# Mutating a minibinder against dTDP-4-dehydrorhamnose 3,5-epimerase

The target is bacterial dTDP-4-dehydrorhamnose 3,5-epimerase.

Target sequence: MSQAPEIQETEIPGVLEIYTPAFSDERGFFSETYNQTAWEQSGFSQSFLQDNLSMSCKGALRGMHYQLNPYGMGKLIRVLTGAVYDVAVDLRKGSPTFGQWMARTLDDATPMWLWIPAGFAHGFLALQDQTRVYYKCTQRYNRESERAIRYNDPDLDILWPAAAAVISKKDSQAPLFKDAEYNFSFSR

Starting binder: LERLLSPKPLAVFLAYYIDVRQGESFDDLLEANKHGPEIRAQFEKAGIATQEQFIKAAEEVRKERQ

Here is the predicted structure of the unmutated complex.
Amino acid sequence: MSQAPEIQETEIPGVLEIYTPAFSDERGFFSETYNQTAWEQSGFSQSFLQDNLSMSCKGALRGMHYQLNPYGMGKLIRVLTGAVYDVAVDLRKGSPTFGQWMARTLDDATPMWLWIPAGFAHGFLALQDQTRVYYKCTQRYNRESERAIRYNDPDLDILWPAAAAVISKKDSQAPLFKDAEYNFSFSR
Amino acid sequence: LERLLSPKPLAVFLAYYIDVRQGESFDDLLEANKHGPEIRAQFEKAGIATQEQFIKAAEEVRKERQ
């Protein structure tokens, strides 16, 4: 019998916390972290086209990234080792939470994925050295559609728990929210 | 505790616990953040004013999450 994930809604429509149990003994633990059939039966149905793994040092900040339609990218995100302060910004015009951000601290001790649909900008601050973030994407990388919004944009005013010690030049120079290009619409 | 903190302060709370477990000062972390007074106010409403209270509350939250 497959193990059903526990799917919880967040304060932002469409963003989900998805808990997967782990079973422990003296050797360590085992967890079924993804099972398409069990997840579909629990109401989660997505096709994943590309998986990514990153490793970051403490204080590294990556974001805020998205891809324009029709290459919109949903992300199912999990921390394999270490911890992140993970942030999503709602870019769906007409959403009740348009232009709002949310955050979750994700770590290797919490048996949880964060599901961020297409239509969001995504970024994170690594909270420990050798932090490994694994994520499944509903779309492949597309250079022509990739965009970014500045992580410290004054209108978004994202509450980062610490200053970024390392950030790419590209990310630090990303456009402000008021100047950013996005083409998402909220359904319904 | 999760019921007492809204999601944004809770995410910061859990991020700070990582540093506090490694010996950082709860007060120093708040002082280093320009939003520290706002964050501290939210923690104090939840009964968290001291490092000891912070650690106890954080361990309870992590136990509830397994």
């Amino acid at each position: 019998m497959s193990q059903a994930p526990e799917i919880q809604e967040t304060e932002i429509p469409g963003v989900l916390e998805i808990y997967t149990p782990a079973f422990s003994d003296e050797r360590g633990f085992f967890s079924e972290t993804y099972n398409q059939t069990a997840w579909e039966q629990s109401g989660f149905s997505q096709s994943f086209l590309q998986d990514n793994l990153s490793m970051s040092c403490k204080g590294a900040l990556r974001g805020m990234h998205y891809q324009l339609n029709p290459y919109g990218m949903g992300k199912l995100i999990r921390v394999l080792t270490g911890a992140v302060y993970d942030v999503a910004v709602d870019l769906r015009k007409g959403s009740p939470t348009f232009g709002q951000w949310m955050a979750r601290t994700l770590d290797d001790a919490t048996p949880m994925w964060l599901w961020i649909p297409a239509g969001f900008a995504h970024g994170f601050l690594a909270l420990q050295d050798q932090t490994r973030v694994y994520y499944k994407c509903t779309q492949r990388y597309n250079r022509e559609s990739e965009r970014a919004i500045r992580y410290n944009d004054p209108d978004l005013d994202i509450l980062w728990p610490a200053a970024a010690a390392v950030i790419s030049k590209k990310d630090s120079q990303a456009p402000l929210f008021k100047d950013a290009e996005y083409n998402f619409s909220f359904s319904r | 505790l999760e019921r007492l903190l809204s999601p944004k302060p809770l995410a910061v709370f859990l991020a700070y616990y990582i540093d506090v477990r490694q010996g950082e000062s709860f007060d120093d972390l708040l002082e280093a953040n320009k939003h520290g007074p706002e964050i501290r106010a939210q923690f104090e409403k939840a009964g968290i004013a001291t490092q000891e209270q912070f650690i106890k509350a954080a361990e309870e939250v992590r136990k509830e999450r397994q």

All structures and binding outcomes here are computed predictions, not measurements.

## Trial 1: H35->K

Problem: Binder loop residue H35 rests against target L159. Is the H35->K variant predicted to hold on as well as before?

Solution: No, far less well, with no reliable placement on the target. Charged lysine probably replaces the ring poorly beside a hydrophobic leucine.

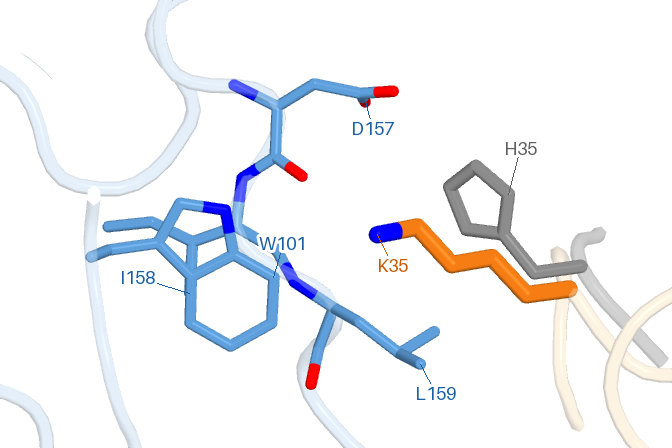
H35->K overlaid on the earlier pose, old side chain gray and new orange, with target D157 and L159 in blue. The close-ups each come from a single predicted structure, whose polar contacts are dashed; the text goes by what most predictions agree on, which may be fewer bonds.

## Trial 2: L14->S

Problem: L14, in the binder's helix 1, touches target T105. Does L14->S improve predicted binding?

Solution: No, it is roughly neutral and is not kept. Serine still touches T105, suggesting bulk is unnecessary here. Binder H35 gains a hydrogen bond to target D157, while binder R62 loses its salt bridge to target D107.

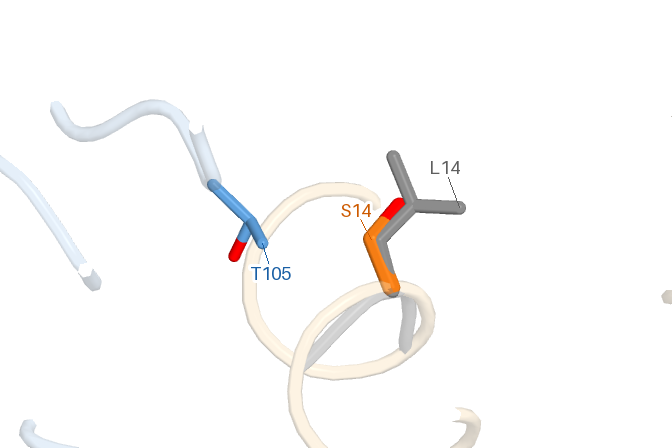
L14->S beside target T105.

## Trial 3: P7->N, I18->Q, N33->V, R65->F

Problem: P7 touches target E11, and I18 meets target A83, L127 and Q128. N33 hydrogen-bonds to target W160's backbone, and R65 grazes the target. What is the predicted consequence?

Solution: Decline, and a large one. No dependable complex forms, possibly because I18's hydrophobic packing or N33's bond is lost.

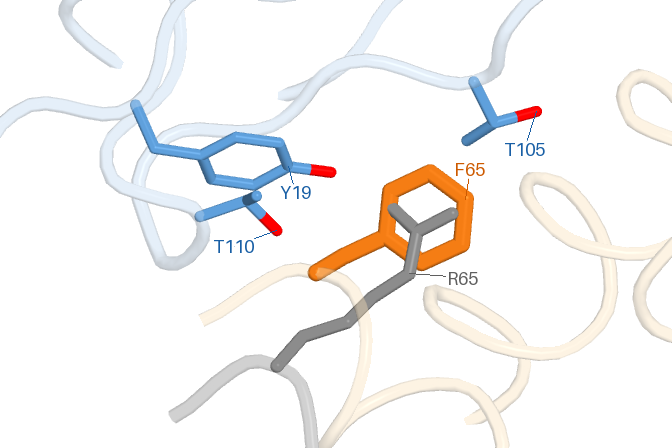
R65->F overlaid on the earlier pose, near target Y19, T105 and T110.

## Trial 4: P7->R, Y16->I, E59->D, Q66->R

Problem: P7 touches target E11, while Y16 lies against target P161 and hydrogen-bonds to its backbone. E59 and Q66 make little or no contact. Good idea or bad?

Solution: Bad; predicted binding drops sharply. I16 loses the P161 contacts, and R7 nears the positive target R104. Either may outweigh binder Q22's new hydrogen bond to target K58.

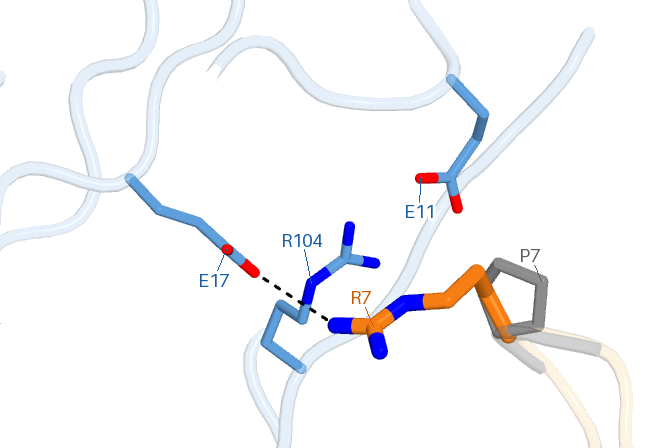
P7->R near target E11, E17 and R104.

## Trial 5: P9->M

Problem: P9, in helix 1, has no lasting target contact. Is P9->M expected to hold on as well?

Solution: Yes, and even better, so it enters the working design. M9 only brushes target L159; removing proline may steady the helix.

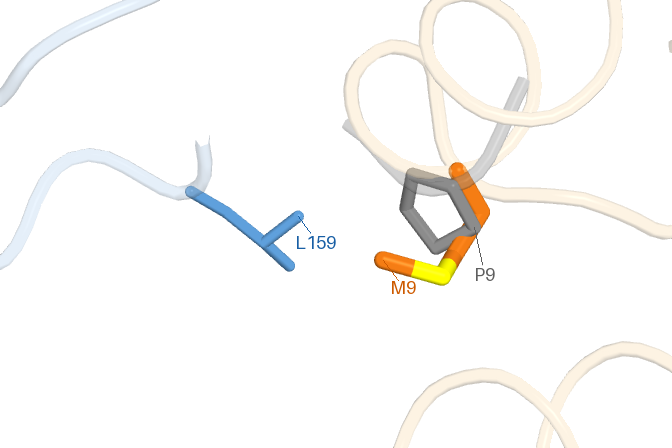
P9->M near target L159.

## Trial 6: A11->D

Problem: A11 nestles against target Y85, A103 and R104, its backbone hydrogen-bonded to target T105. Does A11->D improve predicted binding?

Solution: No, it makes it far worse. D11 gains a salt bridge to R104, among other new polar contacts, but loses Y85. Burying a charge in this snug site probably costs more than those bonds repay.

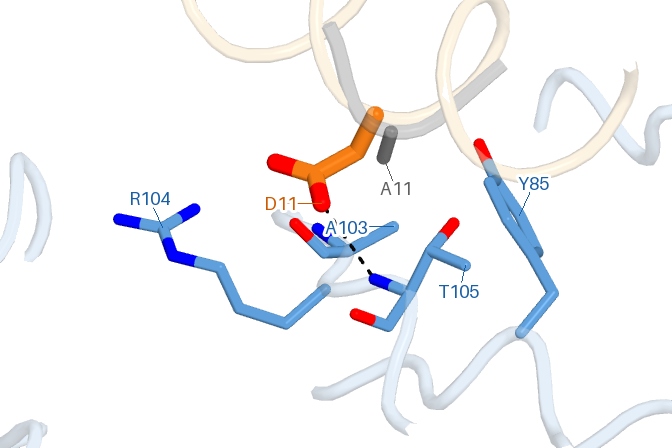
A11->D among target Y85, A103, R104 and T105.

## Trial 7: Q22->N, N33->Y

Problem: Q22 skims target K58 and Q128, and loop residue N33 bonds to target W160's backbone. What word describes the predicted effect?

Solution: Decline, a steep one, leaving the binder's placement uncertain. Both variants replacing N33 fare badly, hinting that its bond matters, though neither isolates it.

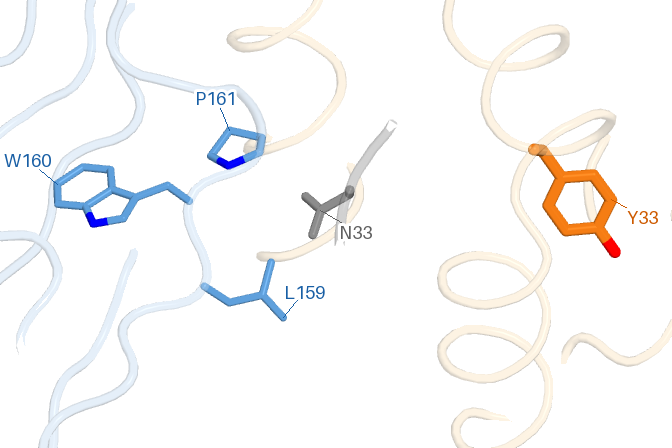
N33->Y overlaid on the earlier pose, near target L159, W160 and P161.

## Trial 8: K8->L, A11->Q

Problem: K8 lies against target W101, and A11 against target Y85, A103 and R104. Is this pair a good idea?

Solution: No; modelled binding drops. L8 retains W101, but Q11 loses Y85 and binder P7 leaves target E11. As with aspartate, position 11 seems to resist a larger side chain.

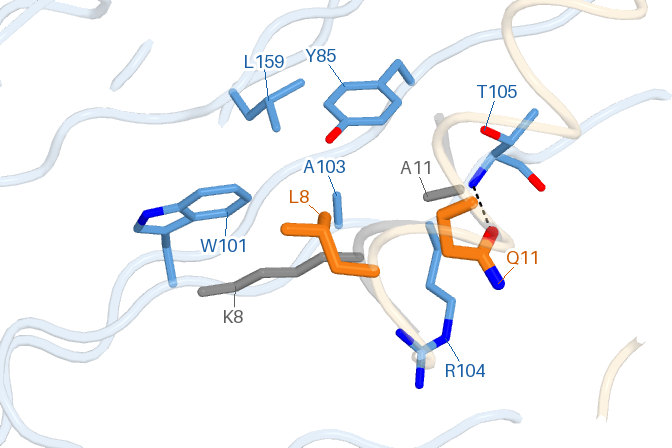
A11->Q and K8->L near target Y85, W101 and R104.

## Trial 9: K8->V, V12->F

Problem: In helix 1, K8 touches target W101 and V12 touches target Y85. Does the variant keep its predicted grip?

Solution: No, it holds less well. V8 retains W101, and F12 adds target L159, W160 and P161, but binder I39 loses L159. The ring may crowd out I39, or valine may weaken the helix.

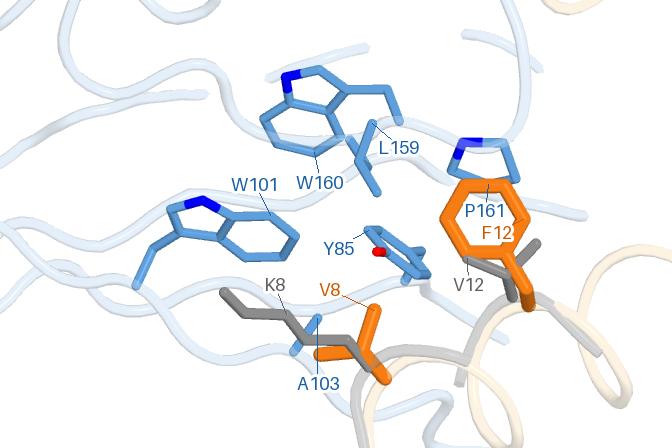
V12->F and K8->V near target Y85, W101 and L159.

## Trial 10: A15->F, D19->K, Q22->Y, K34->H

Problem: A15 fits against target L127 and P161, and D19 forms a salt bridge with target K58. Q22 and K34 make glancing contacts. Do these mutations improve computed binding?

Solution: No, it becomes much worse, with no convincing bound arrangement. Plausibly F15 is too large, or K19 repels K58.

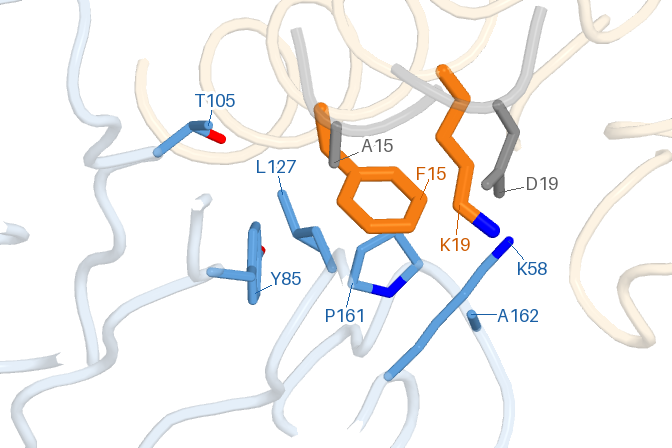
A15->F and D19->K near target K58, L127 and P161.

## Trial 11: E2->S

Problem: Loop residue E2 has no stable target contact. What is the predicted effect of E2->S?

Solution: None, or nearly so. S2 is likewise unengaged, and the working design stays unchanged.

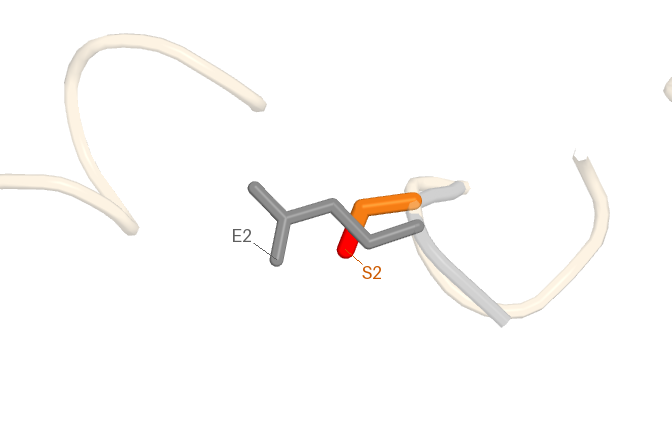
E2->S, with no target residue nearby.

## Trial 12: Y16->W, A49->K

Problem: Y16 leans on target P161 and bonds to its backbone; loop residue A49 lacks a regular target partner. Good idea or bad?

Solution: Good; predicted affinity rises, and both mutations are kept. W16 preserves the hydrogen bond that isoleucine could not donate, while K49 finds no partner. The contacts do not explain the gain.

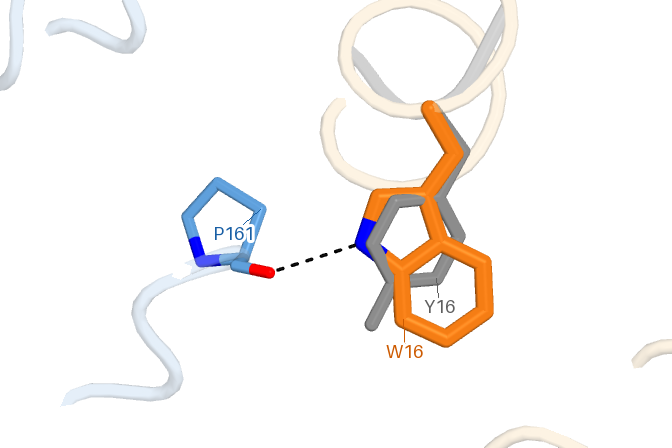
Y16->W beside target P161.

## Trial 13: K8->F, V12->Y, A15->Y, I39->L

Problem: K8 touches target W101 and bonds to its backbone. V12 meets target Y85, A15 target L127 and P161, and helix 3's I39 target L159. Is the variant expected to hold on as well?

Solution: No, far less well, and it has no trustworthy placement. The added rings probably overfill helix 1's contact face.

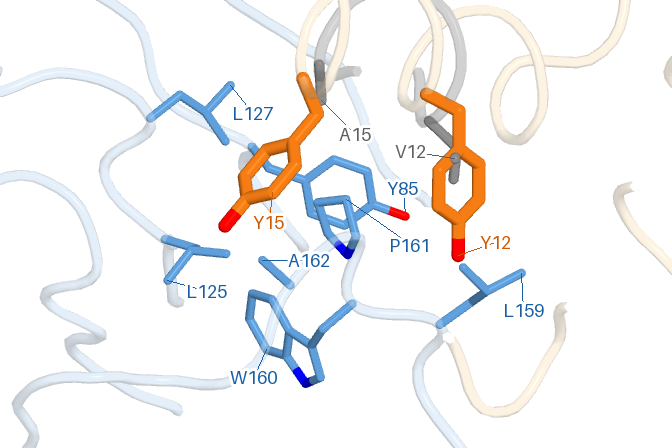
A15->Y and V12->Y overlaid on the earlier pose, near target Y85, L127 and P161.

## Trial 14: E2->S, F13->M, Y17->L, Q42->D

Problem: E2, helix 1's F13 and Y17, and helix 3's Q42 all lack persistent target contacts. Does mutating them improve predicted binding?

Solution: Yes, and all four join the working design. None engages the target, but binder V12 regains target L159, perhaps through a subtle shift in helix packing.

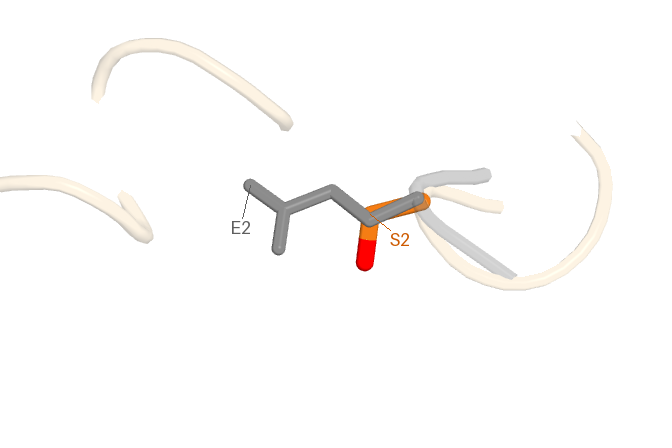
E2->S, with no target residue in range.

## Trial 15: I18->L, R40->F

Problem: I18 sits against target L127 and Q128; R40, in helix 3, has no firm target contact. Which word sums up the prediction?

Solution: Decline, by a wide margin, with no reliable complex. Isoleucine's shape may matter, or F40 may disturb the binder's fold.

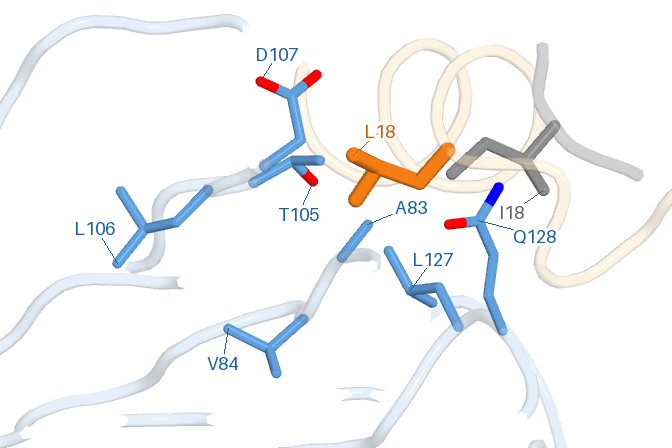
I18->L overlaid on the earlier pose, near target A83, L127 and Q128.

## Trial 16: V12->P

Problem: V12 contacts target Y85 and L159. Is V12->P a good idea?

Solution: No; predicted binding falls steeply, and the placement becomes uncertain. Proline lacks a backbone NH and probably distorts helix 1 where it meets the target.

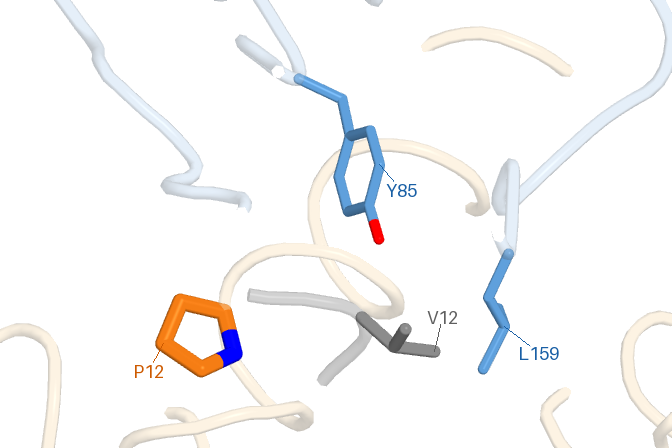
V12->P overlaid on the earlier pose, near target Y85 and L159.

## What the target wants

The best design comes from trial 14 and is predicted to bind far better than the start. It carries E2->S, P9->M, F13->M, Y16->W, Y17->L, Q42->D and A49->K.

Final binder: LSRLLSPKMLAVMLAWLIDVRQGESFDDLLEANKHGPEIRADFEKAGIKTQEQFIKAAEEVRKERQ

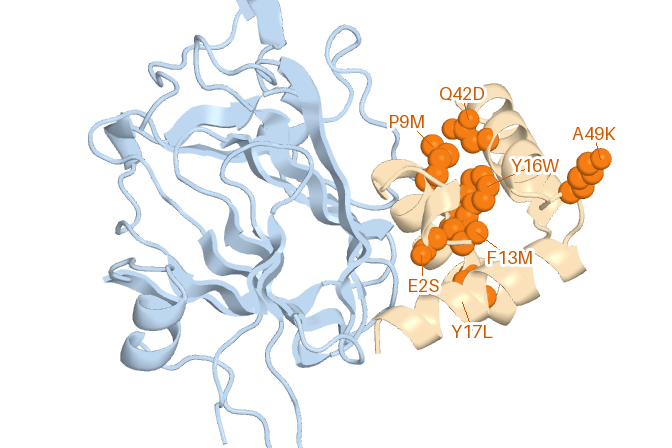
The final complex, with target pale blue, binder pale orange and mutated side chains as orange spheres.

The predictions favor a helix with compact hydrophobic side chains: A11 and V12 against target Y85, and A15 and I18 against target L127. Around these, they favor K8 on target W101, an aromatic hydrogen-bond donor at 16 for target P161's backbone, and acidic D19 opposite target K58. Beyond that helix, H35 and I39 cover target L159, while N33 bonds to target W160's backbone. Many of these preferences are inferred from combined mutations.

Predicted gains come with mutations mostly outside the contact face. On that face, the predictions disfavor charge at 11, lysine at 35, proline at 12, and extra bulk at 11, 12 or 15, even when it adds contacts.